# Fitting a helical minibinder to a dephospho-CoA kinase

A cysteine sat at the rim of the site, where a short helix gave way to a loop. Beside it, nonpolar strand residues formed a surface bordered by glutamates and arginines. The target was the GTP-dependent dephospho-CoA kinase from Candidatus Thermoplasmatota, possibly a single domain of it, and the binder had 72 residues in three helices. All structures and binding effects were computed, and none was tested by experiment.

Target sequence: MPSRSYEPPKRLALTPELVPLLRGEPPVFIRDECFPGSVTSGEGVVAVGDAVTKVLLDSGVVPSVAVVDGRTKRGPFEWGSQLEAFPRRIECRNRAGGIDRELWVAVRNALSSPPCLVLVEGEEDMAAIPAILEAEEGTLVLYGIPDRGVGVIPVSRRSKERAWRIVEGMVVEDGP

Starting binder: QEEEEEEDVNSKFFKALLRAGRSFKKMKKEGFSPEEIRKEFAEKFFDIAVNLFGGNPEYRKLFLAILEEYVQ

In silico complex, binder last:
């Protein structure tokens, strides 16, 4: 029963022991062709990564939360007006190889009043962990798998337990 | 009324995933026990998986795997 009262540390850092767990097969893998070009409500979807977010928006699906790094799409030109589908935007920073508190708090805030875009300066892929832990069971967390398609994590007691074990294995880095 | 024949199996699959997740959220909010959720899912969503994806064994397998994540 963690809850909205969980206080993330300033930074959680990966260890070499955790990397294989993060790179394992997703519980469910969806090929890209599973996202047809028909409009569908995106309520209950969290998209982590620019590629999967683009696929959803091109398909007319606005997820509850999208987490993008903006590195290759910082200008409005590459997204056009697609990001205007999100009435709220939160900007945060996240250093590679871990989860900074700023990212965790941004994801928590985004989930509290969707739809919301989280624009990350740095690396956004670790946001899947706070998304699983903060979202209601029944939410789908989607992330891109290079050259393979889309990983799907149904948020459940089991997936929260797996995500929590990953967090427990990370190194807490308390800054000054 | 009858199902729309033009909607492809990919769209049906994504919509079925969303529907299962939303149903789970609702049942949790209404206080259903894990056993009650498993029964409702067995009665509702396993039949849907067979009926919608009978010709697509990979999609049926993936959909059932998602359902198991909720009820375990």

At each step, a script made substitutions in the baseline, the best design so far. Target residues are identified as such below; all others belong to the binder.

## Step 1: N to L at position 10, F to M at 13, L to T at 62

In helix 1, N10 rested against target C34 and F13 against target I30; in helix 3, L62 met target V28. As far as predicted binding went, the substitutions were neutral, and the baseline stood. L10 still met the cysteine, while M13 and T62 only grazed target V28 and P27, respectively. These positions seemed to allow some latitude.

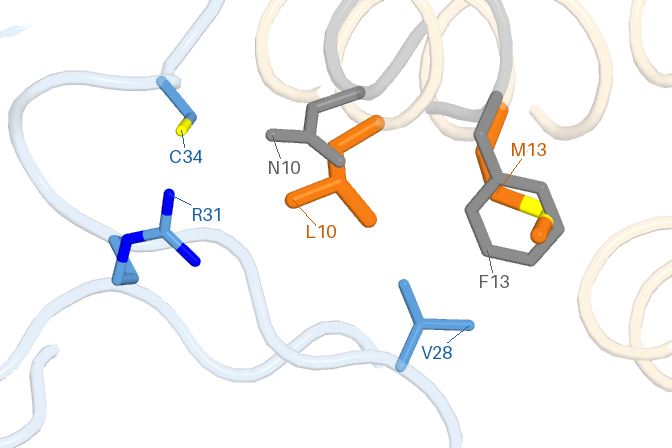
N to L at 10 and F to M at 13 near target V28, R31 and C34, with the old binder overlaid on the new pose (old side chains gray, new orange, target blue). Here and below, any dashes link polar atoms that lie close in one sampled model; only those that persist from model to model count as bonds in the text.

## Step 2: E to S at position 5, K to R at 29, P to R at 34

K29 formed a salt bridge with target E136, whereas E5 and P34 had no lasting partners. Edited this way, the binder was predicted to bind more strongly, and it became the baseline. S5 stayed free and R29 kept the bridge. From helix 2, R34 paired with target E137 while lying against the like-charged target R157. The added bridge plausibly helped, though its effect was not isolated.

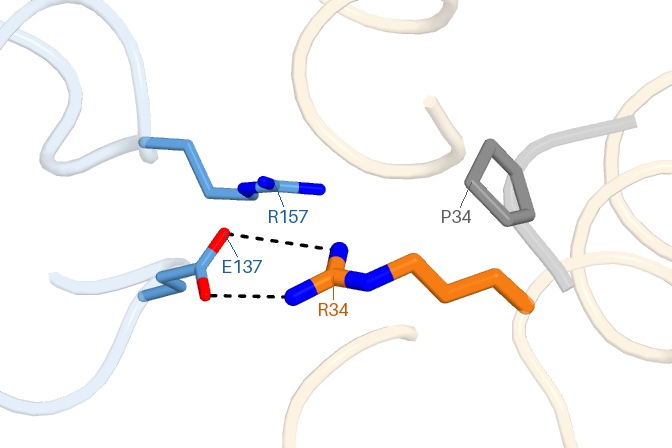
P to R at 34, with target E137 and R157.

## Step 3: F to Y at position 14, K to R at 25, R to T at 34

F14 nestled among target I30, F35, P36, V39, L140 and L142. K25 hydrogen-bonded to target T139, and R34 bridged to target E137. With the substitutions installed, the model gave an inferior binder, which was dropped. Y14 retained only target I30 and F35, R25 bonded to the target G138 backbone instead, and T34 lost contact. A hydroxyl in a nonpolar pocket and the missing bridge could both have been costly.

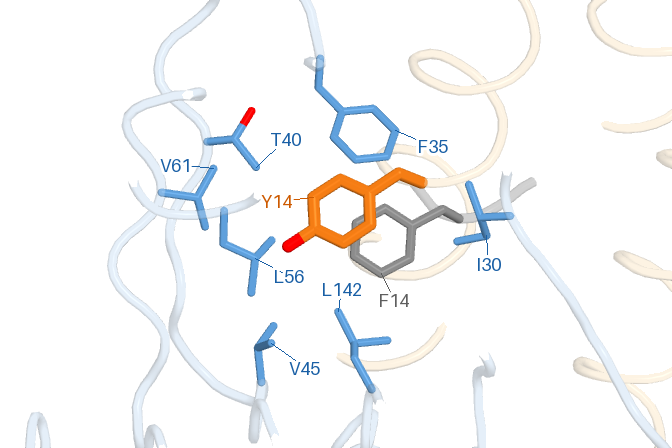
F to Y at 14, with target residues including I30, F35 and L142.

## Step 4: A to I at position 20, R to K at 60, Q to N at 72

A20 and R60 had no steady contact, and the terminal Q72 bonded through its backbone to target R157. Binding was expected to stay level, leaving the baseline unchanged. I20 and K60 remained off the interface, and N72 kept the bond, presumably because it needed no particular side chain.

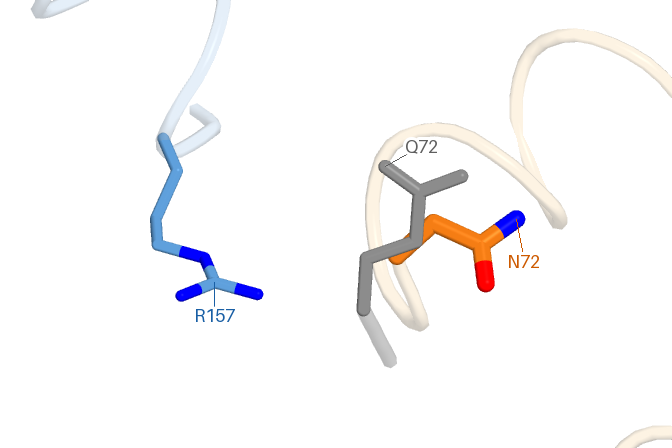
Q to N at 72, with target R157.

## Step 5: K to E at position 15, L to Y at 17

K15 hydrogen-bonded to target S38 and leaned on target V39, while L17 lay against target V28 and L140. Given these substitutions, the model expected greatly diminished binding, and they were discarded. The variant could not be placed reliably, so its contacts were unknown. Tyrosine may have crowded a leucine-sized space, or the charge reversal may have suited the acidic surroundings poorly.

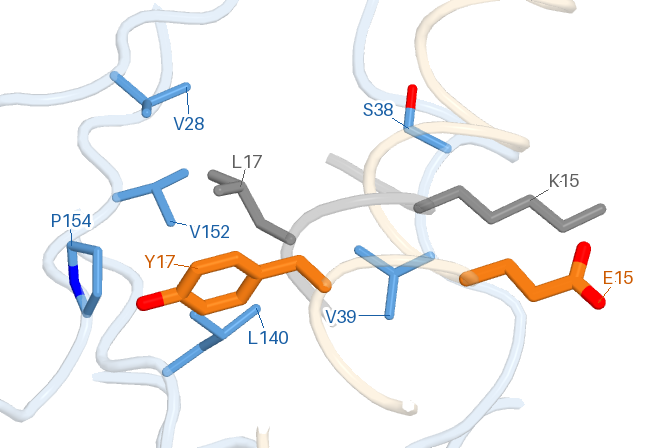
L to Y at 17 and K to E at 15, with target residues including V28, S38, V39 and L140.

## Step 6: F to Y at position 14, G to D at 21, R to I at 22

F14 occupied its pocket, G21 brushed target G138, and R22 hydrogen-bonded to the backbone of target S41 and E43. Predicted binding came out far weaker, and the baseline stood. No trustworthy pose emerged. Isoleucine cannot supply arginine's side-chain hydrogen bonds, and the other substitutions probably brought polar groups close to nonpolar surface.

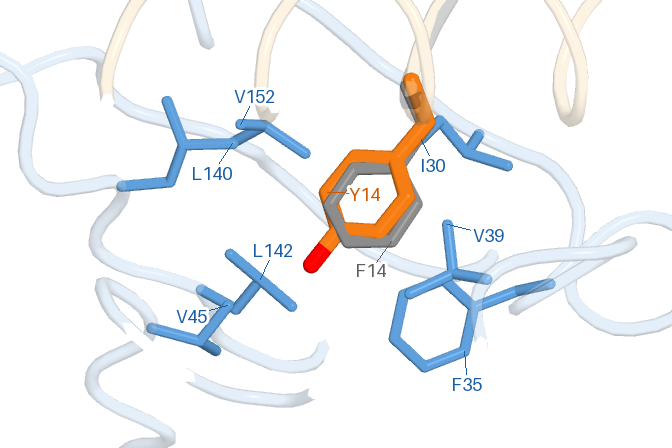
F to Y at 14, overlaid on the earlier pose, with target residues including F35, V39 and L142.

## Step 7: F to Y at position 14, R to H at 22, E to K at 69

F14 filled the pocket and R22 held the target loop. In helix 3, E69 bonded to target S156 and paired with target R158. For predicted binding, the combination was strongly detrimental and was set aside. Its placement was again uncertain. Besides the hydroxyl at 14, histidine's shorter reach and a lysine facing arginine were plausible liabilities.

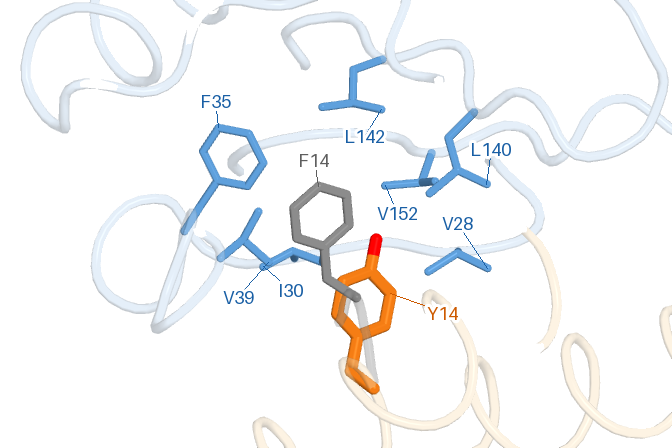
F to Y at 14, superposed on the earlier pose, with target residues including I30, F35 and L140.

## Step 8: L to V at position 18, G to A at 21

L18 touched target V39, V45 and L140, and G21 skimmed target G138. So edited, the binder was predicted to bind much less strongly and was not kept. V18 scarcely reached target L140, which A21 now met, and F14 lost part of its pocket. The shorter valine may have loosened the nonpolar cluster, although alanine's share was not separated.

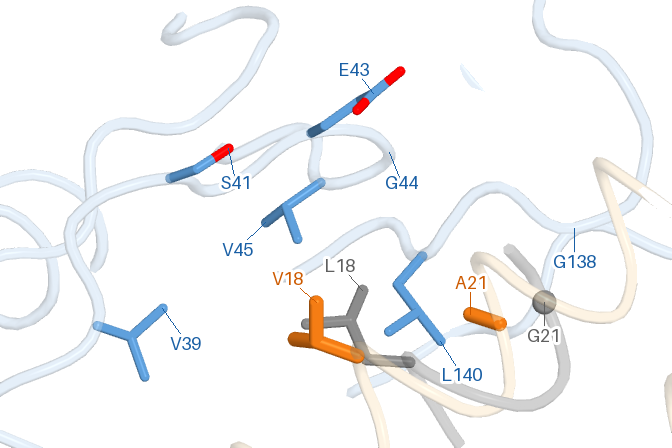
L to V at 18 and G to A at 21, with target residues including V39, V45 and L140.

## Step 9: E to T at position 7, R to W at 34, Y to F at 70

E7 was free, R34 paired with target E137, and Y70 lay across target G138, P154 and S156. With these changes installed, the modelled binder proved inferior, and the baseline stood. T7 grazed target E33 and C34, W34 merely brushed target R157, and F70 no longer met target S156. Losing the salt bridge or the tyrosine hydroxyl could have accounted for the decline.

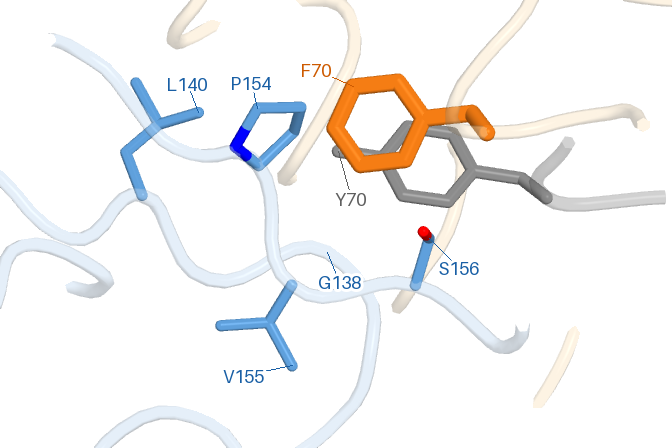
Y to F at 70, with target residues including G138, P154 and S156.

## Step 10: G to T at position 21, L to M at 62

G21 lightly touched target G138, as L62 did target P27 and V28. Binding was expected to remain level, so neither substitution was carried forward. T21 reached target L140 and M62 met target V28 and I30, while F14 exchanged some partners. Position 21 apparently had room for a small side chain, making valine the likelier difficulty in step 8.

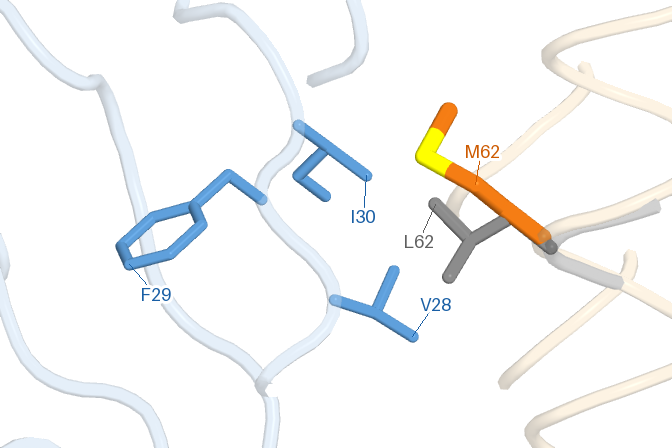
L to M at 62, with target V28, F29 and I30 and the old binder overlaid on the new pose.

## Step 11: E to L at position 4, D to E at 8

Neither E4, in the N-terminal loop, nor D8, in helix 1, steadily touched the target. Given this pair, the model expected improved binding, and the variant became the baseline. L4 and E8 made no steady contact either, so direct interactions did not explain the gain. However, N10 now bonded to the backbone of target F29 and R31, even as E7 approached the like-charged target E33. Both new residues favor helices, and they may have steadied the start of helix 1.

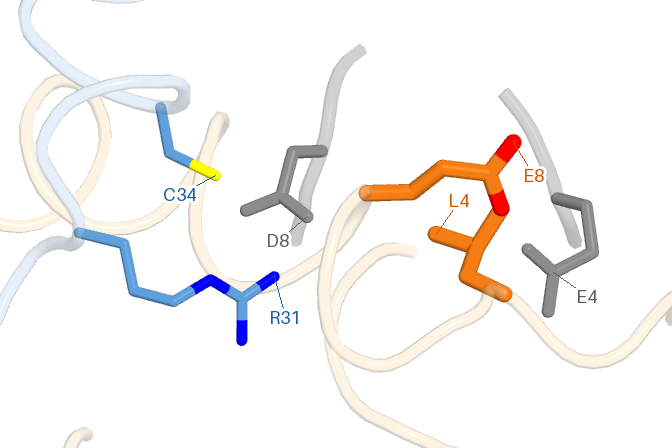
D to E at 8 and E to L at 4, with target R31 and C34.

## Step 12: V to F at position 9, Y to V at 70

V9 had no lasting partner, while Y70 covered target G138 and S156. Predicted binding came out far weaker, and the pair was dropped. F9 stayed off the interface, V70 met only target P154, and N10 lost its bonds to the target backbone. Valine probably could not span the surface that tyrosine had covered.

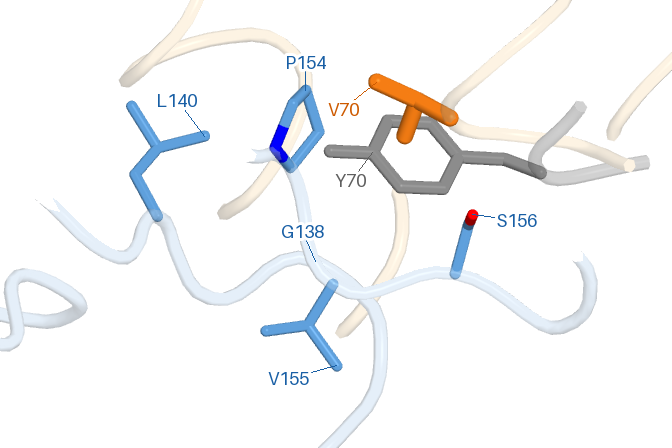
Y to V at 70, with target residues including G138, P154 and S156.

## Step 13: F to L at position 14, K to G at 15, G to A at 21

F14 now contacted target F35, P36, V39, V45, L140 and L142. K15 lay along target S38 and V39, and G21 brushed target G138. In terms of predicted binding, the set was highly detrimental and was discarded. L14 kept only target F35 and V39, G15 hardly reached the target, and A21 met target G138 and L140. Leucine likely underfilled the pocket, and glycine may have weakened the helix.

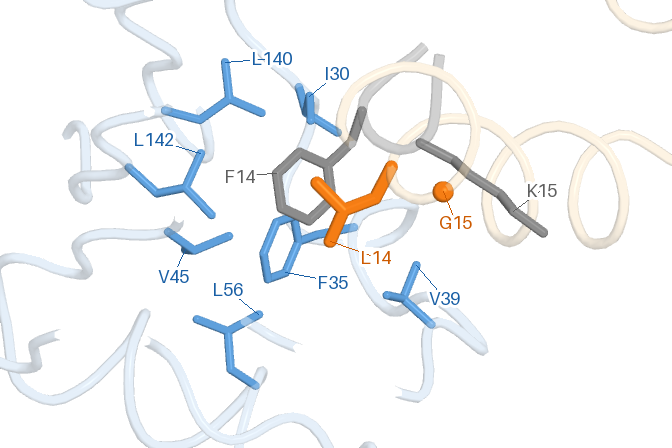
F to L at 14 and K to G at 15, with target residues including F35, V39 and L142.

## Step 14: F to L at position 14, Y to L at 70, Q to E at 72

F14 sat in the pocket, Y70 lay over target G138 and S156, and Q72 bonded to target R157. With these edits, the binder was predicted to bind far less strongly, and the baseline stood. L14 met only target I30 and F35, L70 made glancing contacts, and E72 lost the bond. Removing both rings probably left the surfaces poorly matched.

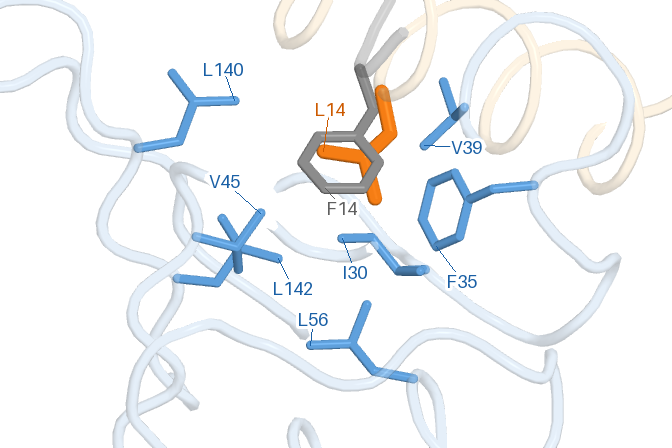
F to L at 14, with target residues including I30, F35 and L140.

## Step 15: K to I at position 25, Y to V at 70

K25 touched target E136 and bonded to target T139; Y70 rested on target G138 and S156. Once these were replaced, the model gave a markedly inferior binder, which was not kept. I25 met target E136 and G138 without a hydrogen bond, and V70 again touched only target P154. An acidic edge seemed a poor setting for isoleucine, though valine could have contributed much of the loss.

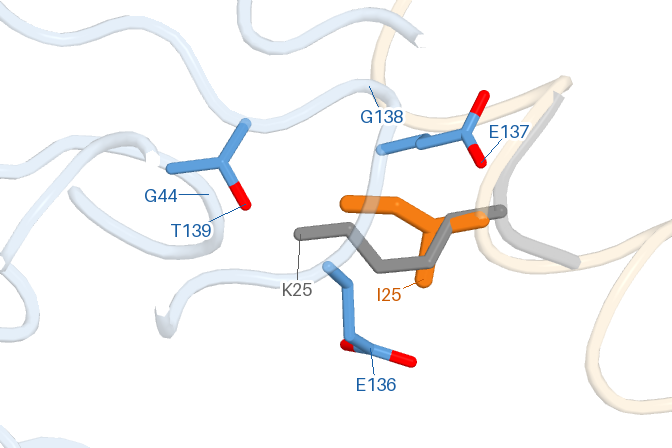
K to I at 25, with target residues including E136, G138 and T139.

## Step 16: F to L at position 14, R to I at 22, L to Y at 62

F14 filled the pocket, R22 bonded to target S41 and E43, and L62 skimmed target P27 and V28. Binding was expected to decrease sharply, leaving the baseline in place. L14 reached target F35, V39 and V152, I22 only grazed target E43, and Y62 settled against target P27. That contact apparently could not offset a looser pocket and the missing hydrogen bonds.

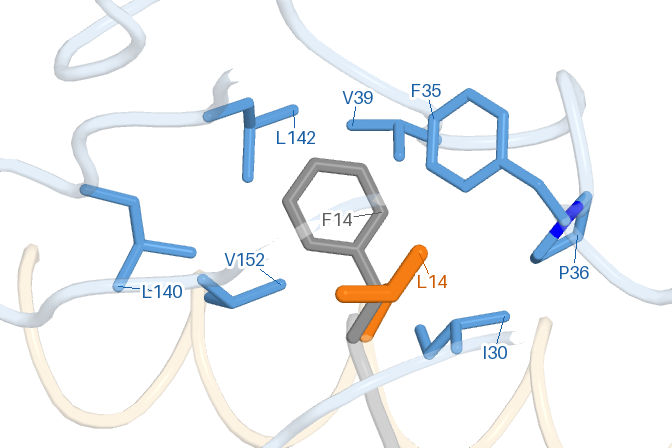
F to L at 14, with target residues including F35, V39 and V152.

## Step 17: F to L at position 14, Y to V at 70

F14 reached into the pocket as far as target L140 and L142, while Y70 covered target G138 and S156. Given this pair, the model expected severely diminished binding, and it was set aside. L14 touched target S38, V39 and V152, and V70 made only faint contacts. Leucine's shifting partners across variants suggested that it found no snug seat.

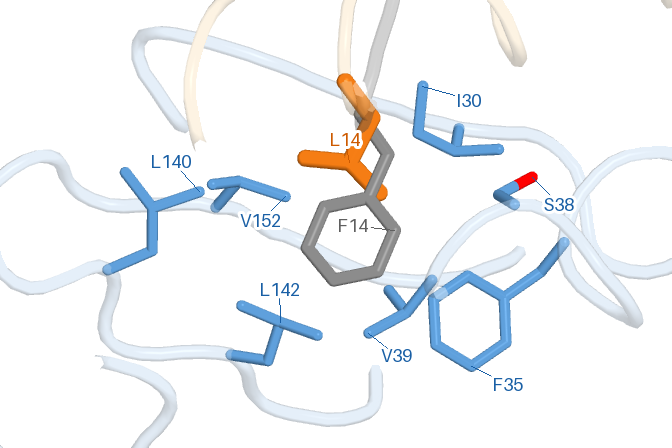
F to L at 14, with target residues including S38, V39 and V152.

## Step 18: S to A at position 11, R to L at 34, L to I at 62

S11 rested against target C34, R34 bridged to target E137, and L62 brushed target P27 and V28. Predicted binding came out weaker, and the baseline stood. A11 scarcely met the cysteine, L34 only grazed target R157, and I62 leaned on target V28. N10 lost its bonds to the target backbone. As with threonine and tryptophan at 34, the absent salt bridge was a plausible cause.

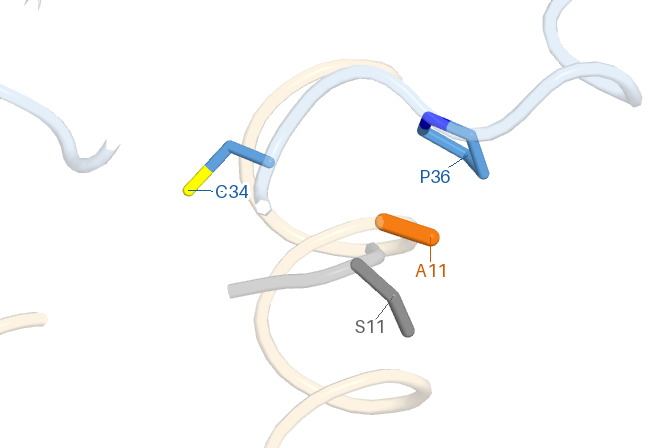
S to A at 11, with target C34 and P36 and the old binder overlaid on the new pose.

## The resulting design

The best design came from step 11 and carried E to L at position 4, E to S at 5, D to E at 8, K to R at 29 and P to R at 34. Its interface was modelled confidently, and its predicted binding was far better than that of the start.

Final binder: QEELSEEEVNSKFFKALLRAGRSFKKMKREGFSREEIRKEFAEKFFDIAVNLFGGNPEYRKLFLAILEEYVQ

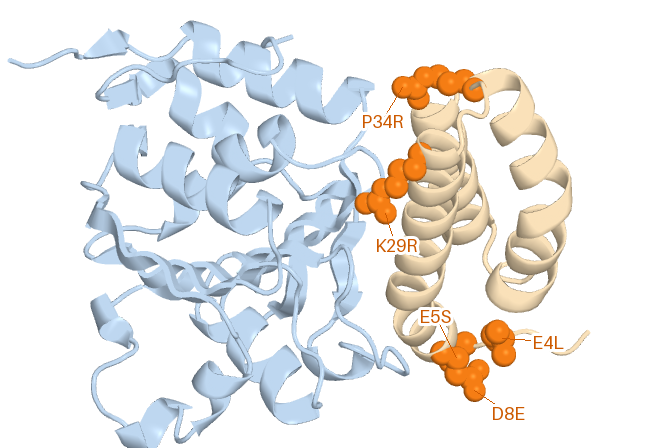
The final complex, with the target pale blue, the binder pale orange and side chains that differ from the start as orange spheres.

## What the predictions favored

Because substitutions always came in groups, these preferences remained inferences. The predictions favored a nonpolar center on helix 1: phenylalanine at 14 in the pocket around target F35, V39 and L142, with leucines at 17 and 18 against target L140. On helix 3, they favored tyrosine at 70 over target G138 and S156.

Around this center, they favored long basic side chains: K15 and R22 along the target loop from S38 to E43, K25 at target T139, and R29 and R34 opposite target E136 and E137. E69 suited target S156 and R158, and the best design also had N10 bonded to the target backbone. Positions 13, 20, 21, 60, 62 and 72 each tolerated at least one alternative.

The changes to avoid, by these predictions, were smaller aliphatic residues at 14, 18 or 70, tyrosine at 14 or 17, charge reversal at 15 or 69, and loss of the basic side chains at 22, 25 or 34.